# Two Helices Against a Deaminase Domain: Reading an Interface by Substitution

The target was a CMP/dCMP-type deaminase domain-containing protein from Nitrospirota, a bacterial group. Domains of this family typically remove an amino group from cytosine-containing nucleotides.

Target sequence: MTDADFMRLAIQAAWQGLEKGEMPFGASIVRRGQVVAVAHNSAKANLDTTSHAEVQAIREASRQVKALELTGATLYATCEPCPMCFTACLWAKLGRIVYACRIEDAAQSGIWQIPISSGQMKQLGRSTIKLVGGVLREESLKLFESWSRGETRPGT

The binder was a minibinder, a small protein of 71 residues that contacts the target mainly through its helices 2 and 3.

Starting binder sequence: DVERARRALERILERARREIRRRVKDPEERRKLEKLLASLAKFALENPGDIEVLARGRSYIEIFLKAKLGV

Modelled complex:
Amino acid sequence: MTDADFMRLAIQAAWQGLEKGEMPFGASIVRRGQVVAVAHNSAKANLDTTSHAEVQAIREASRQVKALELTGATLYATCEPCPMCFTACLWAKLGRIVYACRIEDAAQSGIWQIPISSGQMKQLGRSTIKLVGGVLREESLKLFESWSRGETRPGT
Amino acid sequence: DVERARRALERILERARREIRRRVKDPEERRKLEKLLASLAKFALENPGDIEVLARGRSYIEIFLKAKLGV
Repeated sequence: MTDADFMRLAIQAAWQGLEKGEMPFGASIVRRGQVVAVAHNSAKANLDTTSHAEVQAIREASRQVKALELTGATLYATCEPCPMCFTACLWAKLGRIVYACRIEDAAQSGIWQIPISSGQMKQLGRSTIKLVGGVLREESLKLFESWSRGETRPGT
Repeated sequence: DVERARRALERILERARREIRRRVKDPEERRKLEKLLASLAKFALENPGDIEVLARGRSYIEIFLKAKLGV
């Protein structure tokens, strides 16, 4: 399985969330070849502004593996993590973050983003976490296009 | 209830296995997709009494069907 394969799970989760009226963000987490979470934004369903896809995925992964730390796991995010989600990845001891779209891509589609990149967070926090961007960026951009037009991809 | 959730998981897992065999002809790609499917079902199969874990497993397989097989 490739980074693209796991990113497609995150992208499909984002579509599922968008169908339910959530913001168009998805995430998946893989540890030692095992998918340990696939999640989407659930801020509206949970009435919880911290229920971003990445935070939901970390919570699910920890419950699934019954561990507080996800050492060496990779997070796949449809969009570059915000500072909250980047920091959540550090507390969870993730080894790698792979993302599709950048925060600038979300902003261009009308989704306000805190203008602090994951690269800046990594440098300022002196983190060793690996960052890989651009994986399936074009596929993920379709989420923002659909959201900005008020479109969803329901089952019909 | 738990038994209904378990049956729903079993049905979608069986469907996903059939769709892989029907749609994926390359043996190596078929094996990769079967491994991914097993990974997505792992925690639900290990926790057959946990309704939330069973529902999560079903949701992961629904995502798999759309993401990998277009169904």

The site on the target combined three surfaces. Helical residues, including D5, R8, L9, Q12, Q16, E60 and Q64, supplied charged and polar groups around a few apolar ones. A strand running from Q34 to V38 offered both side chains and exposed backbone, and M1 and G33 lay in nearby loops. In the starting model, helix 2 of the binder lay near M1 and the strand, while helix 3 reached from Q64 across to D5.

Every judgement about binding here is computed, taken from how a structure prediction model rated the modelled interface, and nothing was measured. Each mutant was compared with the running best, which it replaced only if it was predicted to bind more tightly.

## The M1 edge and the apolar centre

The first mutant carried K32R, near the start of helix 2. The original lysine rested against the target's M1. The mutant was predicted to bind much more weakly, and the starting design remained the running best. The model did not settle on a trustworthy placement for the arginine version, so there were no new contacts to read. Both side chains are positively charged, so charge alone does not explain the loss; arginine's bulkier head group may have suited the spot less well.

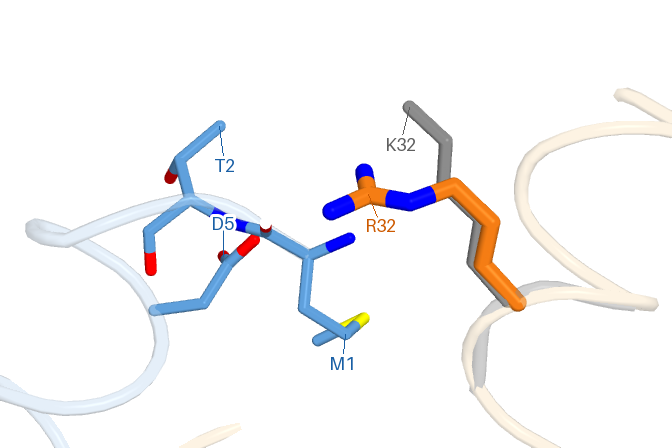
Close-up of K32R laid onto the earlier design's pose, with the old side chain in gray, the new one in orange and the target's M1, T2 and D5 in blue. Here and below, any dashes link polar atoms that lie close in one sampled model; some don't hold up in repeat predictions, and the text doesn't count them.

The second substitution was I63L, in the middle of helix 3. I63 sat in a largely apolar patch, touching the target's L9, Q12, A13, Q16 and V38. The leucine mutant underperformed in silico by a wide margin, and I63 was kept. Again the prediction gave no dependable pose. Leucine is as greasy as isoleucine and similar in size, so the likelier problem is its different shape, in a patch that seems sensitive to fit.

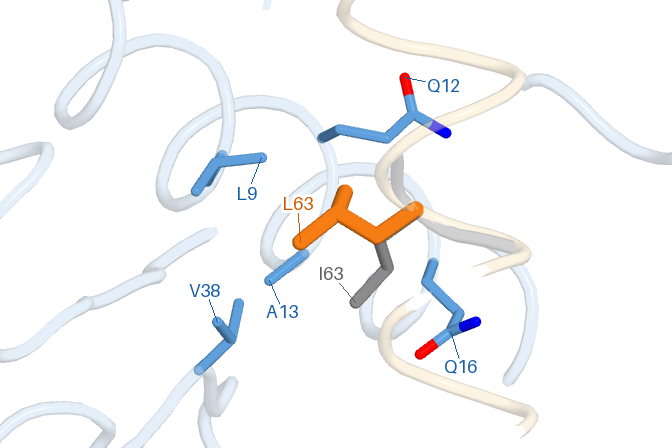
Close-up of I63L laid onto the earlier design's pose, beside the target's L9, Q12, A13, Q16 and V38.

## The polar face of helix 3 and its neighbour on helix 2

The next mutant combined R56N and S59R, one turn apart on helix 3. R56 hydrogen-bonded to the target's Q64 and lay against it, while S59 made only marginal contact with Q16. The pair outperformed the running best in silico, and both substitutions were carried forward. N56 kept the hydrogen bond and contact with Q64. R59 formed a salt bridge with the target's E60 and a hydrogen bond to the backbone of V38. Nearby, S39 exchanged its hydrogen bonds with Q34 for a backbone-to-backbone one with V35. The new charge pairing at R59 is a plausible source of the gain, but the two changes were never separated.

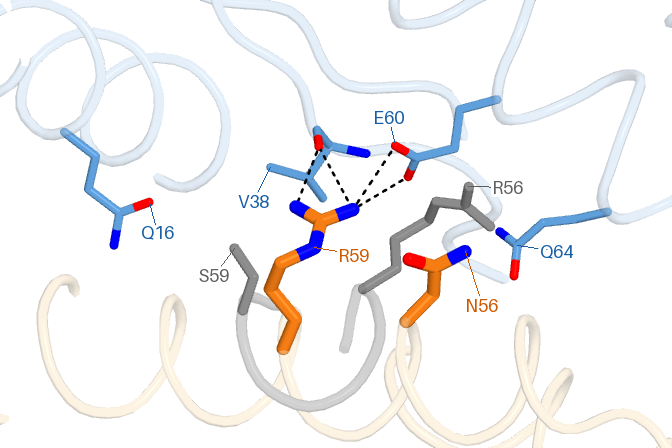
Close-up of R56N and S59R with the target's Q16, V38, E60 and Q64.

F43V followed, on helix 2 where it faces the strand. F43 spread across the target's Q34, V36, Q64 and V65. The mutant was predicted to bind much more tightly, and V43 joined the running best. Curiously, the smaller valine touched only Q34 and Q64, and hydrogen bonds from the binder's E46 to Q34 and Y60 to Q64 disappeared. The contacts therefore do not explain the improvement. One possibility is that the large aromatic ring was a poor match for a spot flanked by two polar glutamines.

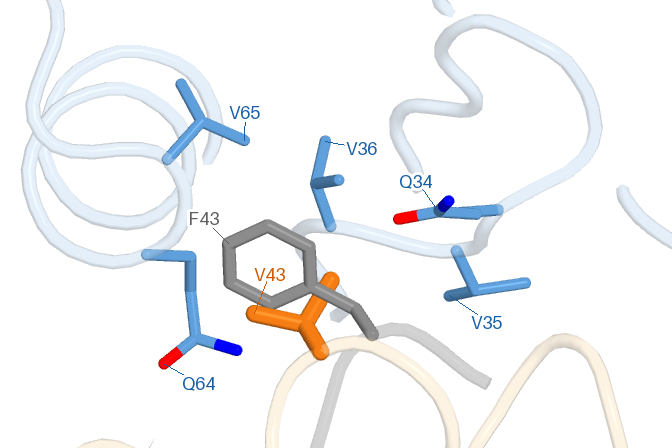
Close-up of F43V with the target's Q34, V35, V36, Q64 and V65.

R59F then revisited the arginine on helix 3, with its salt bridge to E60 and its hydrogen bond to the backbone of V38. This mutant underperformed the running best badly in silico, and R59 stayed. No reliable pose emerged. Phenylalanine has neither a charge to pair with E60 nor a side-chain group for a conventional hydrogen bond, which probably accounts for much of the loss.

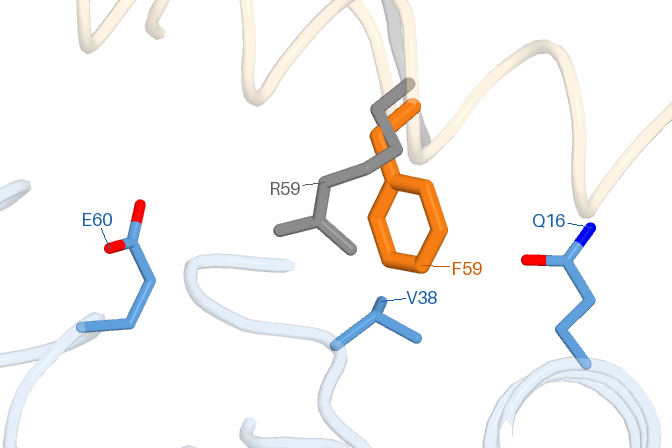
Close-up of R59F with the target's Q16, V38 and E60.

## The strand and the aromatic beside it

S39T changed a residue on helix 2 close to the target's strand. In the running best, S39 leaned on M1, and its backbone hydrogen-bonded to that of V35. The threonine mutant was predicted to bind far more weakly, so the serine was retained. The model could not place this version with confidence. Threonine keeps serine's hydroxyl but adds a methyl group, which suggests that there was little spare room here.

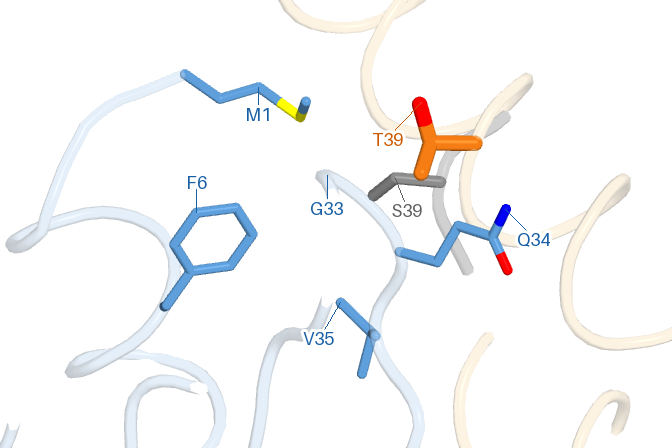
Close-up of S39T laid onto the earlier design's pose, near the target's M1, F6, G33, Q34 and V35.

Y60W exchanged one aromatic for another on helix 3. Y60 contacted the target's V36, A37, V38 and E60, hydrogen-bonding to E60 and to the backbone of V36. Despite the resemblance, the tryptophan mutant fell far short of the running best in silico, and Y60 was kept. W60 reached more of the target, adding V35 and Q64, and still hydrogen-bonded to E60, but it lost the bond to the V36 backbone. Around it, L36 lost its contact with D5 and V43 its contact with Q34. These shifts do not account for so large a drop; tryptophan's extra bulk may have disturbed the fit.

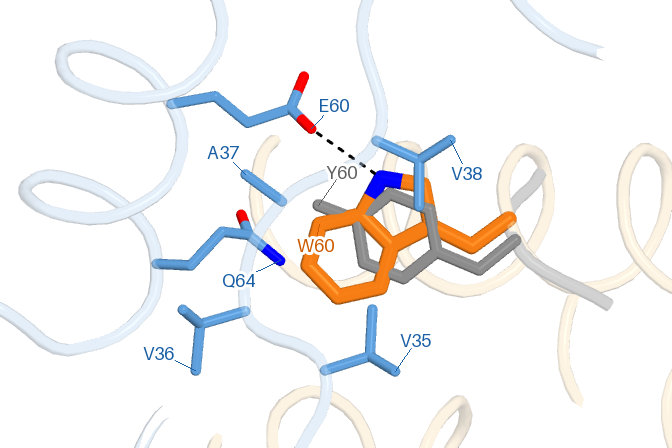
Close-up of Y60W with the target's V35, V36, A37, V38, E60 and Q64.

## The D5 end of helix 3

K68F lay near the end of helix 3. K68 formed a salt bridge with the target's D5 but also sat close to R8, which has the same positive charge. The mutant was predicted to bind more tightly, and F68 entered the running best. The phenylalanine settled against D5, R8 and L9, while the binder's K32 took up a salt bridge with D5 and again touched M1. The likely benefit is the added apolar contact, particularly with L9.

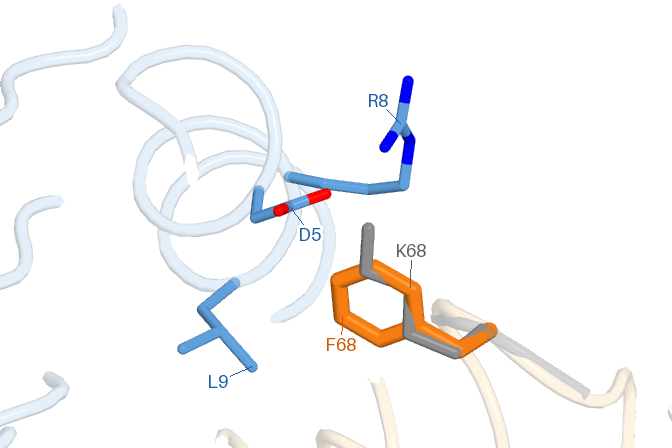
Close-up of K68F with the target's D5, R8 and L9.

## The outer face of helix 2

The following mutant paired K35I with K42E. K35 touched M1, and K42 lay against Q34. In silico it performed on a par with the running best, so neither substitution was adopted. I35 still met M1, and E42 still met Q34, now with a hydrogen bond as well. With the same target residues covered, similar predicted binding is unsurprising, though the two effects cannot be told apart.

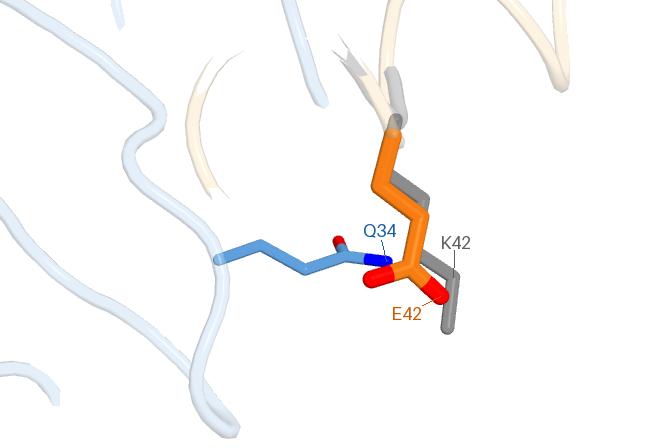
Close-up of K42E beside the target's Q34.

K42G tested position 42 alone, removing the side chain that rested on Q34. The prediction hardly moved, and K42 remained. G42 only grazed Q34, and K32 lost its contact with M1, while Y60 regained its hydrogen bond to the backbone of V36. The lysine's contact with Q34 therefore probably contributes little.

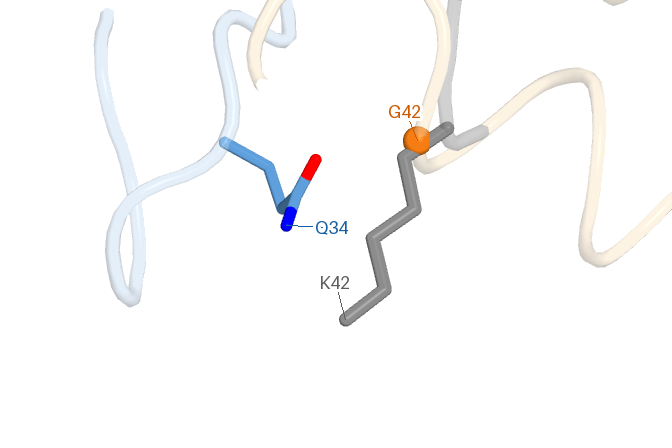
Close-up of K42G beside the target's Q34.

L40N replaced an apolar residue on helix 2 that covered the target's V35. The mutant was predicted to bind much more weakly, and L40 was kept. N40 had only slight contact with V35, and K32 lost its salt bridge with D5. A new salt bridge between the binder's D50 and the target's R63 did not compensate. Asparagine's polar amide is probably a poor partner for valine.

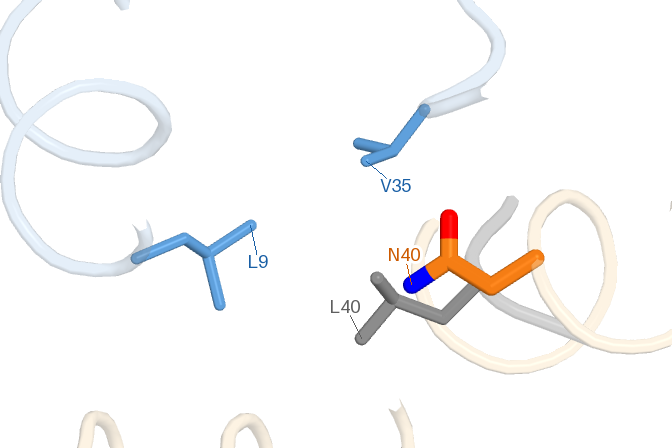
Close-up of L40N with the target's L9 and V35.

V43T returned to the valine, which now touched Q64. The outcome was a near tie with the running best, and V43 stayed in place. T43 held the contact with Q64 and added a hydrogen bond to Q34. The two side chains are close in size, so the site may accept either, with the extra hydrogen bond bringing no clear advantage.

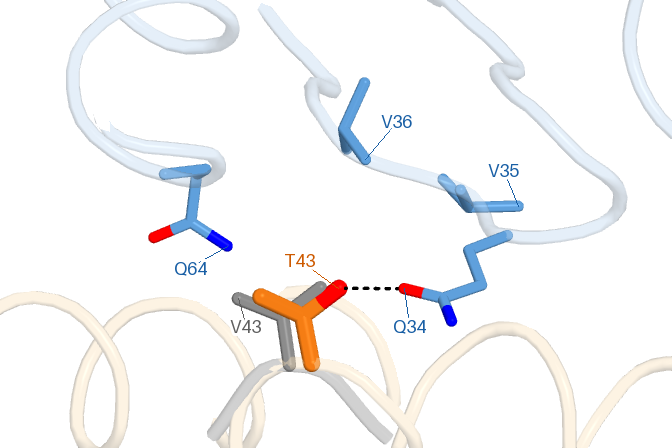
Close-up of V43T with the target's Q34, V35, V36 and Q64.

## Apolar swaps across both helices

K66I altered a helix 3 lysine that lay along the target's Q12. Predicted binding was essentially unchanged, and the running best stood. I66 also lay along Q12, and L40 gained contact with L9. The lysine's charge had no partner on the target here, which may be why losing it cost so little.

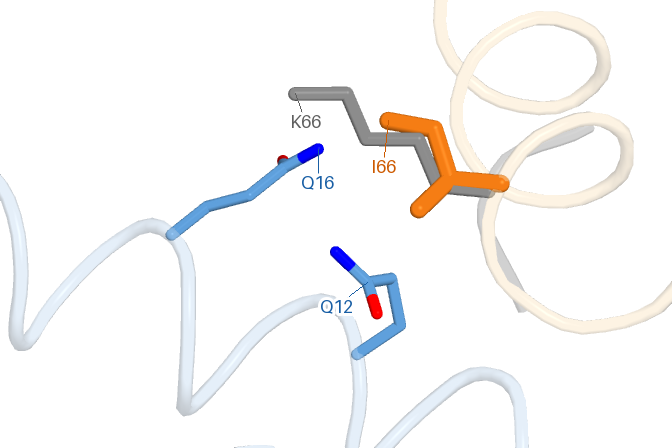
Close-up of K66I with the target's Q12 and Q16.

L40I went back to the residue covering V35. This mutant matched the running best in silico without displacing it. I40 kept V35 and also reached L9, although K32 lost its contact with M1. Both side chains are apolar and similar in size, a likely reason for the equivalence.

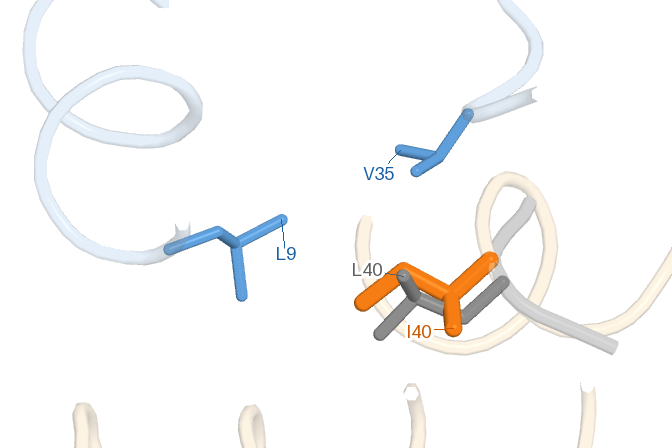
Close-up of L40I with the target's L9 and V35.

Another double mutant joined L36V, on helix 2, to R59K, on helix 3. L36 touched M1 and F6; R59 held its salt bridge with E60 and its hydrogen bond to the V38 backbone. Together they left the prediction about level, and neither was carried forward. V36 kept M1 but met D5 instead of F6, while K59 reproduced both of the arginine's interactions. Preserving the positive charge at 59 probably helped, though the pairing hides any small opposing effects.

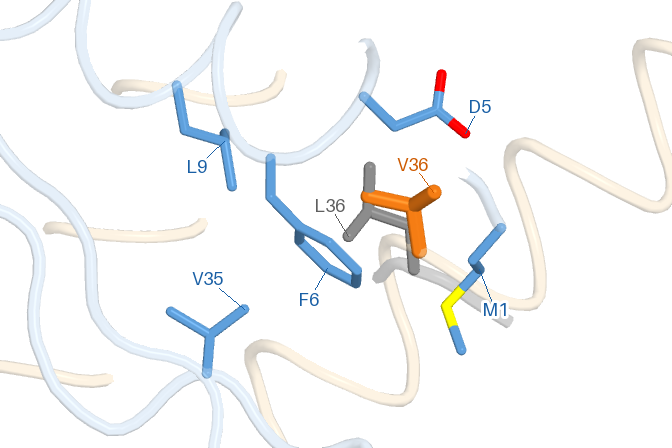
Close-up of L36V with the target's M1, D5, F6, L9 and V35.

## Position 68 again

F68Q replaced the phenylalanine lying against D5, R8 and L9. The glutamine mutant was predicted to bind far more weakly than the running best, and F68 was retained. No credible pose was found. Glutamine is uncharged, like phenylalanine, but polar, so the value of F68 probably lies in its apolar surface and not merely in the absence of lysine's charge.

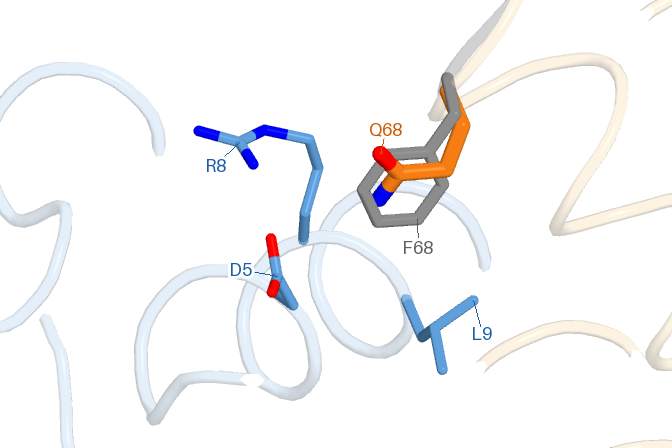
Close-up of F68Q laid onto the earlier design's pose, beside the target's D5, R8 and L9.

## The best design and what the site wants

The overall best was the K68F mutant, which combined R56N, S59R, F43V and K68F. It was predicted to bind much more tightly than the starting design, with a confidently modelled interface.

Best binder sequence: DVERARRALERILERARREIRRRVKDPEERRKLEKLLASLAKVALENPGDIEVLANGRRYIEIFLKAFLGV

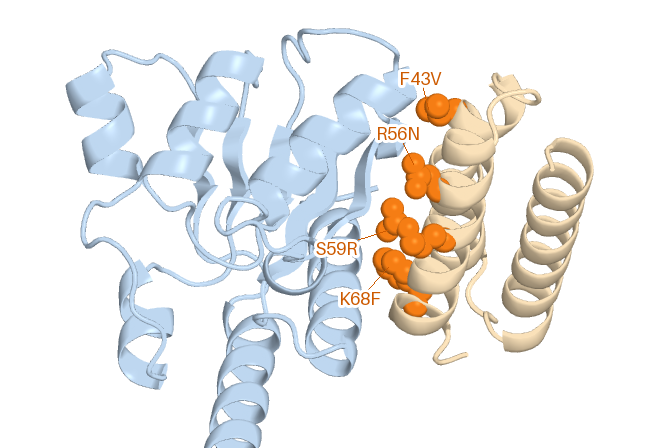
The whole final complex, with the target in pale blue, the binder in pale orange and the side chains that differ from the start shown as orange spheres.

The predictions favor a binder whose helix 3 carries a closely fitted mixture of apolar, aromatic and charged residues. At 63, facing L9, Q12, Q16 and V38, they favor isoleucine; even leucine was costly. At 60, tyrosine is preferred to the larger tryptophan. Position 59 calls for a positive charge to meet E60: arginine served well, lysine appeared adequate alongside L36V, and phenylalanine failed. At 68, an aromatic, apolar side chain against L9 and its neighbours is favored over lysine, and strongly over glutamine. Asparagine at 56 is compatible with good predicted binding, but its own contribution remains unknown because it arrived with S59R.

On helix 2, position 40 needs an apolar side chain against V35, with leucine and isoleucine equally acceptable and asparagine poor. Position 43 favors something compact, valine or threonine, over phenylalanine. Serine at 39 and lysine at 32 are best left alone, since even their close relatives threonine and arginine were predicted to be harmful. Positions 42 and 66 are tolerant, and 35 and 36 may be too, although those two were changed only in combination.

The main things to avoid are added bulk where the helices meet the strand, polar groups in place of apolar contacts, and the loss of the positive charge facing E60. Counting contacts is not enough: F43V touched less of the target and was predicted to improve binding, while Y60W touched more and was predicted to weaken it.